Mutational analysis of a minibinder designed against a SnoaL-like domain-containing protein

The target was a SnoaL-like domain-containing protein. The site was a largely hydrophobic, mostly helical surface toward its C-terminal end, and the binder was an 80-residue helical miniprotein. All structures and binding effects were computed from a model of the complex, and none was measured.

Target sequence: MGNATITAWCAAGESGDAAAAAVCLAPEVELISPLTAQFRFHGPAAVTDVLASAFEVISDIRFHTQVGEGDTWALFYRGRVKAEELEEAQLLRLNKDGLIREITFFGRPLPALTEVMAGIGPRLLRRQRQPILARIVGLATGPLTAMAKSGEKRILPRADPARKRDTQR

Starting binder sequence: ESLFEQAKRASNAHFKLVKKLVKEQSKAAGGKGVKRNLREVDEVGGDSFKAAVKRTAREMLRNGEDREEAEQLLEEVENL

Predicted structure:
Amino acid sequence: MGNATITAWCAAGESGDAAAAAVCLAPEVELISPLTAQFRFHGPAAVTDVLASAFEVISDIRFHTQVGEGDTWALFYRGRVKAEELEEAQLLRLNKDGLIREITFFGRPLPALTEVMAGIGPRLLRRQRQPILARIVGLATGPLTAMAKSGEKRILPRADPARKRDTQR
Amino acid sequence: ESLFEQAKRASNAHFKLVKKLVKEQSKAAGGKGVKRNLREVDEVGGDSFKAAVKRTAREMLRNGEDREEAEQLLEEVENL
Repeated sequence: MGNATITAWCAAGESGDAAAAAVCLAPEVELISPLTAQFRFHGPAAVTDVLASAFEVISDIRFHTQVGEGDTWALFYRGRVKAEELEEAQLLRLNKDGLIREITFFGRPLPALTEVMAGIGPRLLRRQRQPILARIVGLATGPLTAMAKSGEKRILPRADPARKRDTQR
Repeated sequence: ESLFEQAKRASNAHFKLVKKLVKEQSKAAGGKGVKRNLREVDEVGGDSFKAAVKRTAREMLRNGEDREEAEQLLEEVENL
């Protein structure tokens, strides 16, 4: 399991250090969003902006499982977005120089993922010098995110069978 | 594709995800209120990007900020 790039990448993620993460990136890097295959980010500058935005939104990142060899690695980590627990996986492809040329994200559960989306979008747009679009996206997604969060607190606990037996807490 | 269209598409993707989440939450709670809860999501999110564009442009004009860009946004929203 010894790979210097993977070790440095995980350390950068756990410390929220986008500059350190950027050192691991190939010039041809692509990042694929967990939402749609149509959202791809190309090149180290754009990918670093996404990572920096993500590190502002996701806290307490802890990698717990690494599987891979050669140029293909799957990494699993937990984190938090606001009070929600998040778990994500990354499928990484390395180039011949051992740098990351492709990152595919997968995430769960859905409520945490909607929080991450609402948080990253405006921050990324501001980093890309698009403050007007950032305001627009923030206004468009904020009320919906609040509804999603409200539903988790009001709707699902009422439906959880274990809640009726364990609601001492 | 312009950054405006990309932002619109991203906002719509987020809206669809929230709607799916609320639907599944409502079904897990026994199915009562599914239609009401989905109607609330649609009322909030159905035109939320268009409404956000209009609100932002009007705030810019009121504050005297980037007048030409604000007027361009209002023109673009008419084509949504």

Every mutation was made in the binder. Each variant was built from and compared with the parent sequence, meaning the best design up to that point.

(1) With isoleucine in place of Val44 and serine in place of Met60, the variant underperformed severely in silico. Both positions lay in helix 2, where Val44 had rested against target Pro143, Leu144 and Met147, and Met60 against target Ile132. No reliable binding mode emerged, so new contacts could not be assessed, nor the mutations separated. The parent was kept.

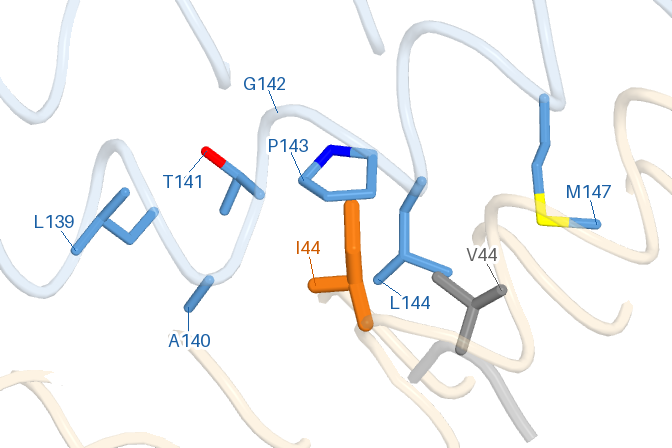
Isoleucine (orange) in place of Val44 (gray), overlaid on the parent pose, with target residues (blue) including Pro143, Leu144 and Met147. In every panel, a dashed line is a polar contact in that particular model; the discussion ignores those that don't recur across predictions.

(2) Tryptophan in place of Phe49 scored far below the parent sequence and was discarded. The helix 2 phenylalanine had contacted target Ile136 and Ala140, whereas the variant could not be placed with confidence. The larger indole ring may not have fitted the available space.

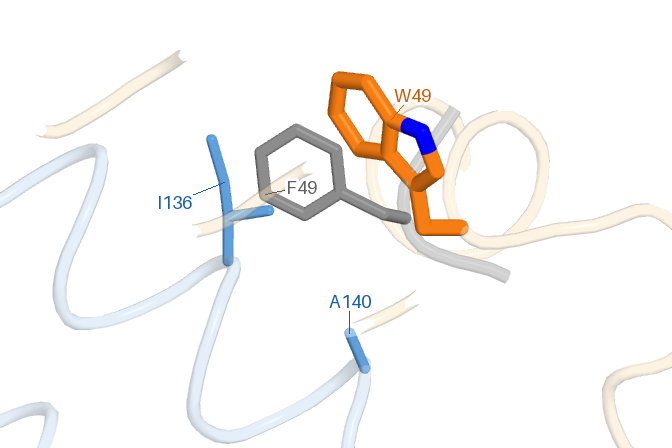
Tryptophan in place of Phe49, beside target Ile136 and Ala140.

(3) Lysine in place of Ala29 and aspartate in place of Ser48 made the modelled interface deteriorate sharply. Ala29, in helix 1, had only grazed target Ile155, Arg158 and Ala159. Ser48, in helix 2, had hydrogen-bonded to the backbone of target Ala140. Aspartate normally lacks a side-chain donor, and lysine could repel the arginine, but the pose was too uncertain to test either explanation. Neither mutation was retained.

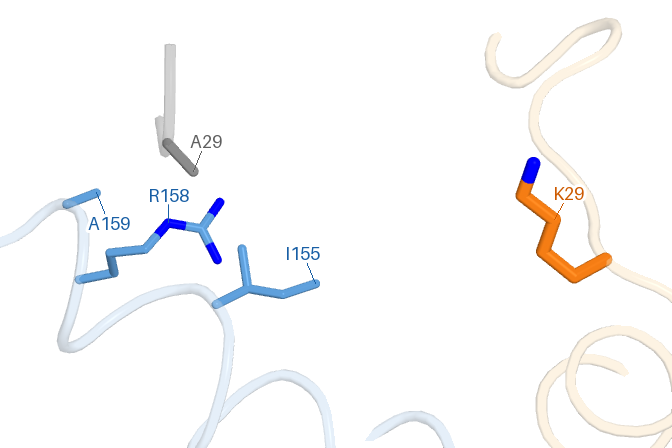
Lysine in place of Ala29, overlaid on the parent pose, with target Ile155, Arg158 and Ala159.

(4) A variant with leucine in place of Val53 and serine in place of Glu65 scored far below the parent, which was kept. Val53, in helix 2, had touched target Ile136, and the loop residue Glu65 had formed a salt bridge with target Arg135. The complex became poorly defined, perhaps through crowding, loss of the charge pair, or both.

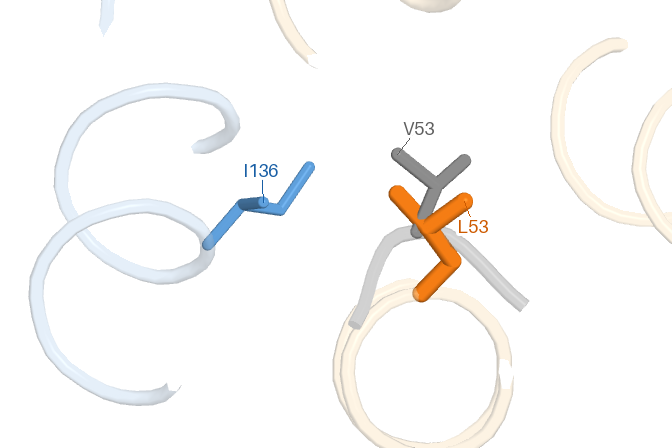
Leucine in place of Val53, next to target Ile136.

(5) With valine in place of Gly45 and isoleucine in place of Leu73, the design underperformed heavily in silico. Gly45, in helix 2, had just reached target Leu144, while Leu73, in helix 3, had met target Ile136. Both replacements were β-branched, a shape that can be awkward in helices, although the unreliable pose left the cause open. Both were dropped.

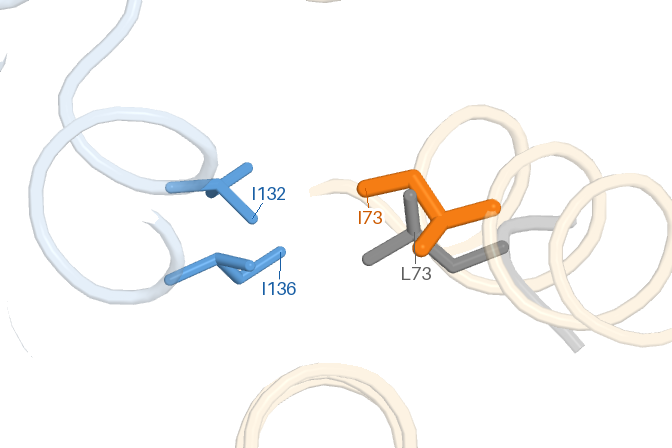
Isoleucine in place of Leu73, with target Ile132 and Ile136.

(6) Valine in place of Met60, as a single mutation, scored far below the parent and was rejected. The methionine had reached target Ile132, and without it no dependable pose was obtained. Together with the serine of variant 1, this suggested that a short side chain was inadequate here, even a hydrophobic one.

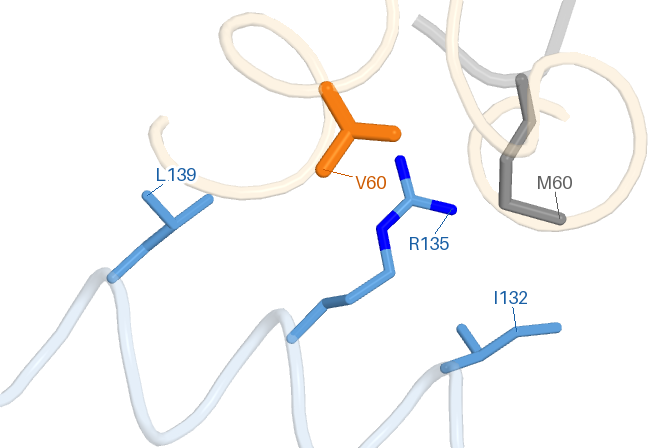
Valine in place of Met60, overlaid on the parent pose, with target Ile132, Arg135 and Leu139.

(7) Glutamate in place of Leu73 caused the modelled interface to deteriorate greatly, and leucine was kept. The nonpolar contact with target Ile136 gave way to an uncertain binding mode. A carboxylate is costly to bury, so this position probably needed a suitably shaped hydrophobic residue.

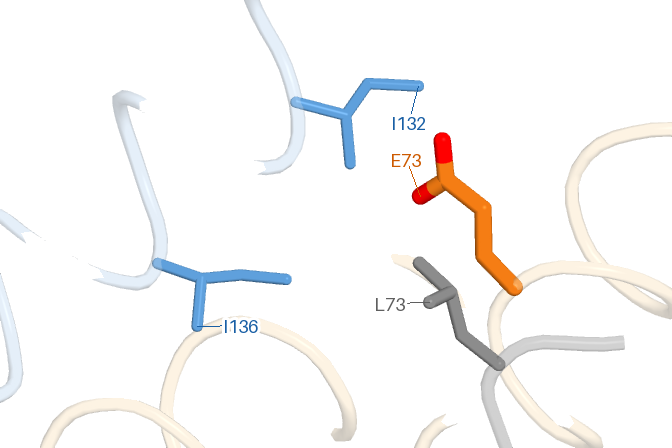
Glutamate in place of Leu73, overlaid on the parent pose, with target Ile132 and Ile136.

(8) Histidine in place of Gln25, with threonine in place of Ala52, underperformed by a wide margin in silico. Gln25, in helix 1, had hydrogen-bonded to target Glu152 and touched target Gly151 and Ile155. Ala52, in helix 2, had nestled among target Ile136, Leu139 and Ala140, where threonine may have been too bulky. Without a credible pose, neither mutation could be singled out, and the parent stood.

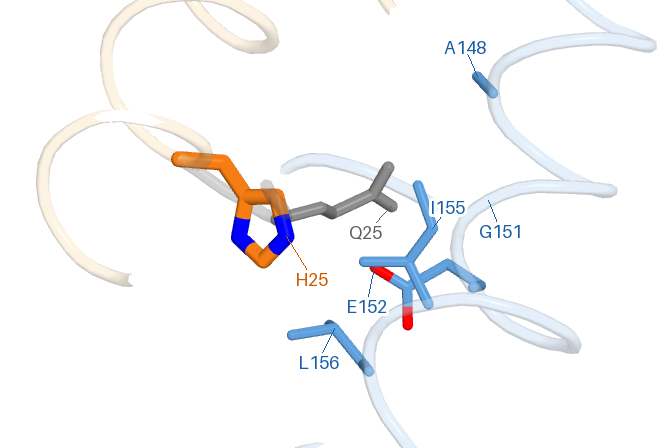
Histidine in place of Gln25, overlaid on the parent pose, with target Gly151, Glu152, Ile155 and neighbours.

(9) The variant with threonine in place of Ser26 and alanine in place of Glu69 scored far below the parent and was set aside. Ser26, in helix 1, had only brushed target Ile155, and Glu69, in helix 3, had leaned on target Ile132. The variant had no well-defined pose, and these modest contacts did not explain so large an effect.

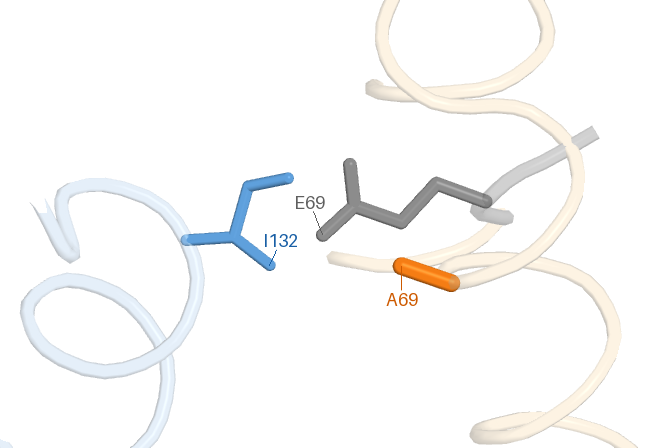
Alanine in place of Glu69, overlaid on the parent pose, with target Ile132.

(10) With phenylalanine in place of Ala10 and alanine in place of Lys20, the design outperformed the parent in silico. Both positions lay in helix 1. Ala10 had touched target Phe39, whereas the new ring settled against target Met117, Gly121 and Val137. Position 20 had no consistent contact before or after. Binder Gln25 lost its contacts with target Glu152 and Ile155 but gained a hydrogen bond to the backbone of target Ala148. Burial of the ring was a plausible source of the gain, although it was not tested alone. This variant became the parent sequence.

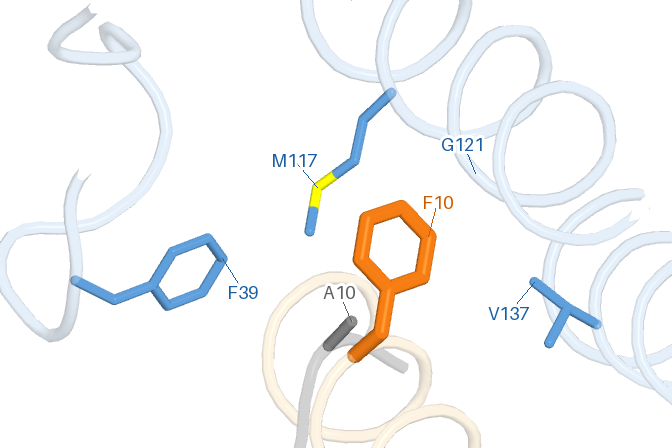
Phenylalanine in place of Ala10, with target Phe39, Met117, Gly121 and Val137.

(11) Serine in place of Leu21 improved the modelled interface and was carried forward. The helix 1 leucine had contacted target Leu110, Pro111 and Ala148, of which serine retained only Leu110. However, binder Leu17 gained contacts with target Leu110 and Leu113, and binder Gln25 hydrogen-bonded to the backbone of target Glu152. The smaller side chain may have allowed its helix to seat more closely.

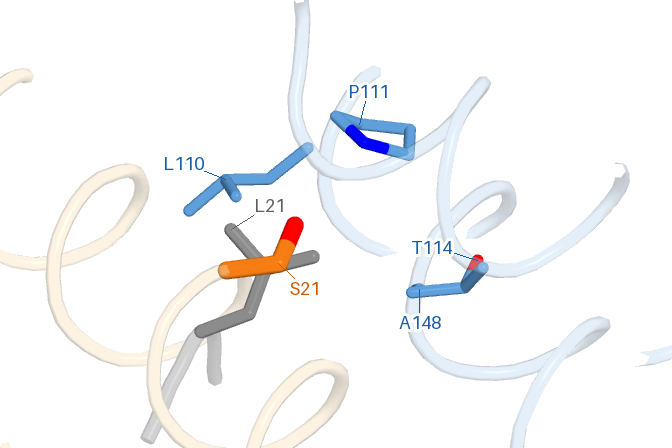
Serine in place of Leu21, with target Leu110, Pro111, Thr114 and Ala148.

(12) Serine in place of Ala13 scored about level with the parent, which was kept. In helix 1, the alanine had lightly touched target Leu35 and Met117, and the serine was similarly marginal beside target Thr36 and Met117. The added hydroxyl apparently found no useful partner.

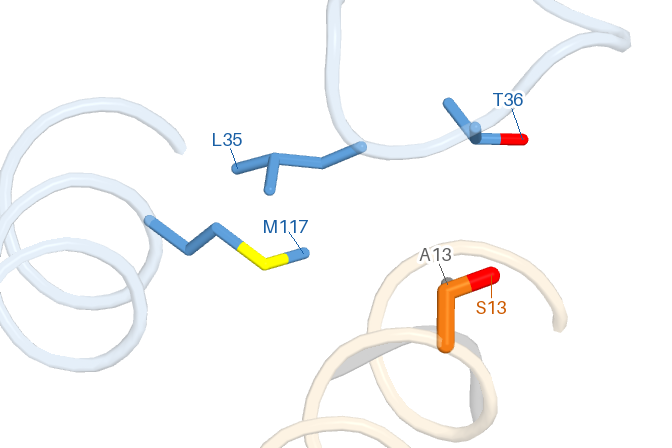
Serine in place of Ala13, with target Leu35, Thr36 and Met117.

(13) Leucine in place of Val18 and methionine in place of Phe49 scored far below the parent. Val18, in helix 1, had sat among target Thr114, Leu144 and Ala148, and leucine exchanged the Thr114 contact for Met147. Phe49 had rested on target Ile136, which methionine scarcely reached. Binder Phe10 also lost target Met117 and Gly121, and new contacts near the binder's N-terminus evidently did not compensate. Either mutation could have disturbed the fit, and both were discarded.

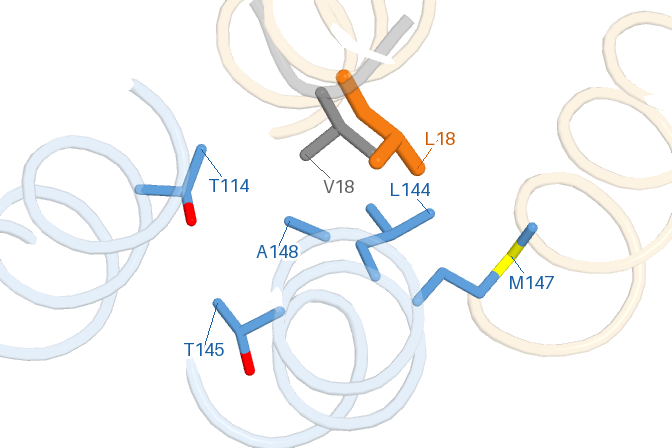
Leucine in place of Val18, with target Thr114, Leu144, Thr145, Met147 and Ala148.

(14) A variant with arginine in place of Phe15 and valine in place of Thr56 outperformed the parent in silico. In helix 1, arginine preserved the contact with target Leu144, presumably through its aliphatic stem. In helix 2, valine met target Arg135 and Ile136 as threonine had, but with a methyl group replacing the hydroxyl, which may have suited the nonpolar surface. Binder Leu3 moved from target Gln130 to Ile132 and Leu133, and binder Gln6 also reached Leu133. Binder Leu17 and Val18 lost target Leu110 and Ala148, respectively. The gain could not be assigned to either mutation, and both entered the parent sequence.

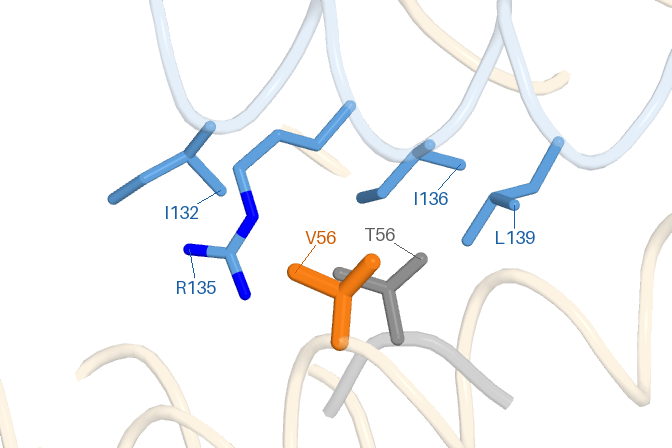
Valine in place of Thr56, with target Ile132, Arg135, Ile136 and Leu139.

(15) With methionine in place of Gln25 and proline in place of Ala52, the modelled interface deteriorated markedly. Methionine spread across target Pro111, Gly151, Glu152, Ile155 and Leu156, but could not maintain the hydrogen bond to the backbone of target Ala148. Proline kept target Leu139 and Ala140 while losing Ile136, and may have distorted helix 2. The broader contact at position 25 did not rescue the pair, and the parent was retained.

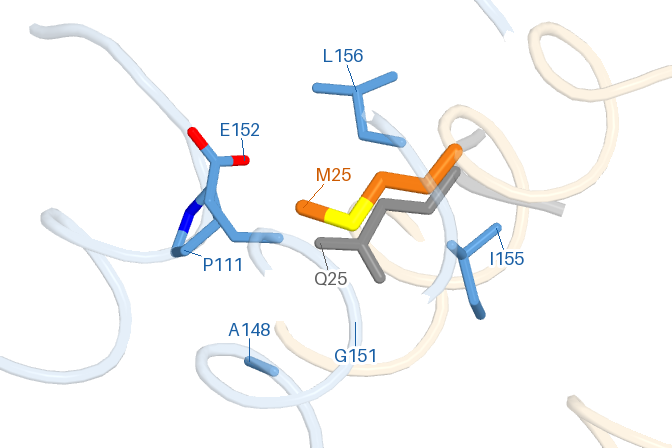
Methionine in place of Gln25, with target Pro111, Ala148, Gly151, Glu152, Ile155 and Leu156.

(16) Glutamine in place of Arg55 and lysine in place of Met60 performed on a par with the parent in silico and were not adopted. These helix 2 positions still contacted target Leu139 and Ile132, respectively. Binder Asp66 also reached target Ile132, while binder Ser48 touched target Ala140 without its former hydrogen bond. Set against the earlier serine and valine, lysine suggested that length mattered more than hydrophobicity at position 60, although the parent had since changed.

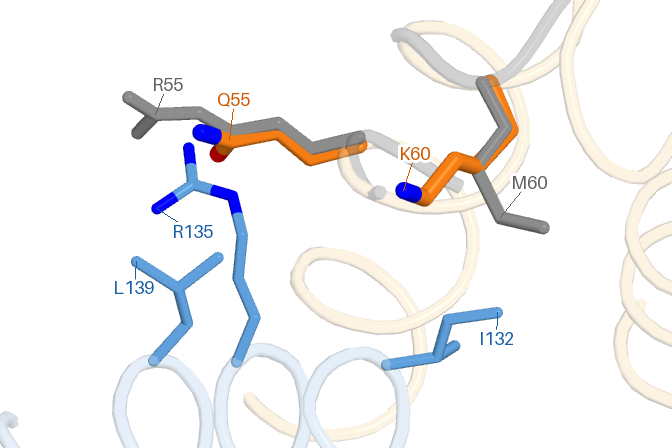
Glutamine in place of Arg55 and lysine in place of Met60, with target Ile132, Arg135 and Leu139.

(17) With glutamate in place of Val18 and lysine in place of Glu59, the design scored far below the parent and was rejected. Glu18 kept target Leu144 and hydrogen-bonded to the backbone of target Thr145, but lost target Thr114. In helix 2, Glu59 had formed a salt bridge with target Arg135, whereas lysine made no lasting contact. The binder shifted, withdrawing its Leu3 and Gln6 from target Leu133. Charge in a largely nonpolar pocket and repulsion from the arginine were both plausible causes.

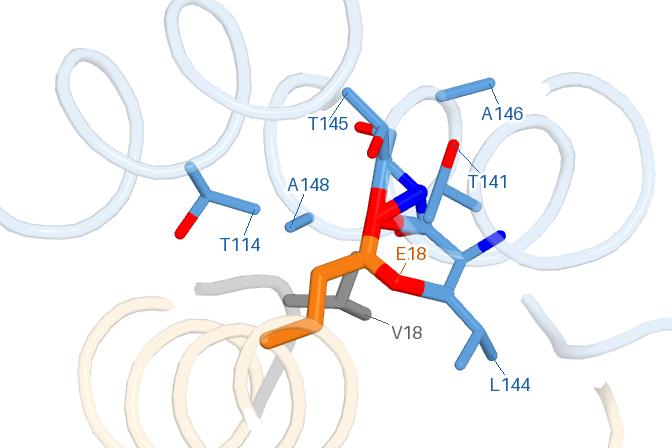
Glutamate in place of Val18, with the parent overlaid on the new pose and target residues including Thr114, Leu144 and Thr145.

(18) Alanine in place of Gly45 and lysine in place of Arg55 left the modelled interface about as good as before. Alanine made fuller contact with target Leu144 than glycine had, and lysine preserved the contact with target Leu139. Possibly offsetting this, binder Arg15 lost target Leu144, and binder His14 lost its hydrogen bond to target Thr145. The parent was kept.

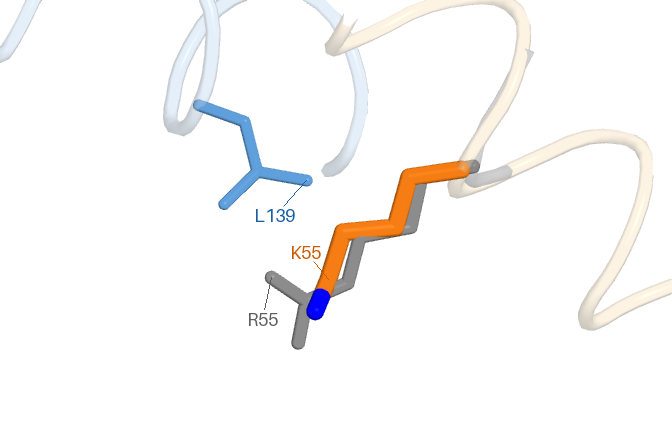
Lysine in place of Arg55, beside target Leu139.

The best design overall was variant 14, which scored far above the starting sequence and had a confidently predicted interface. It carried Phe10, Arg15, Ala20, Ser21 and Val56.

Final binder sequence: ESLFEQAKRFSNAHRKLVKASVKEQSKAAGGKGVKRNLREVDEVGGDSFKAAVKRVAREMLRNGEDREEAEQLLEEVENL

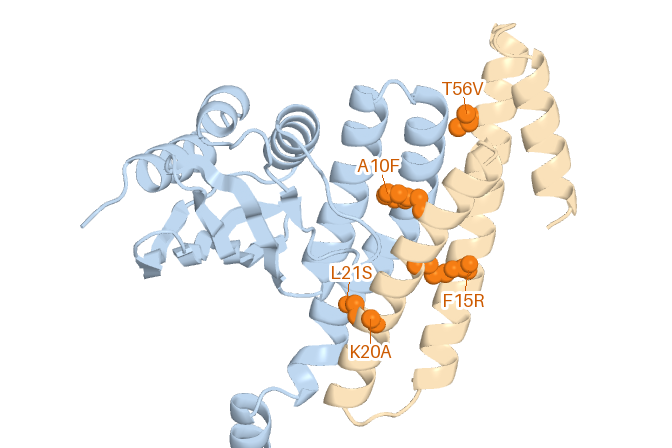
The final complex, with the target in pale blue, the binder in pale orange and side chains differing from the start as orange spheres.

Along binder helix 1, the predictions favored an aromatic ring at position 10 against target Met117, Gly121 and Val137, a compact valine at 18 between target Thr114 and Leu144, and a small residue at 21. Binder His14 and Gln25 supplied hydrogen bonds to target Thr114, Thr145 and Ala148, and Leu3 covered target Ile132 and Leu133.

Along binder helices 2 and 3, they favored closely fitting nonpolar residues: Val44 against target Pro143, Leu144 and Met147, and Ala52, Val56 and Leu73 around target Ile136. Binder Ser48 bonded to the backbone of target Ala140, and Glu59 paired with target Arg135. Position 60 appeared to need a long side chain to reach target Ile132, whereas position 55 accepted several long polar ones.

The clearest changes to avoid, each tested alone, were tryptophan at 49, valine at 60 and glutamate at 73. Paired mutations argued less directly against larger residues at 18 and 52 and charge reversal at 59. Overall, the predictions favored side chains matched to the available space over simply adding bulk.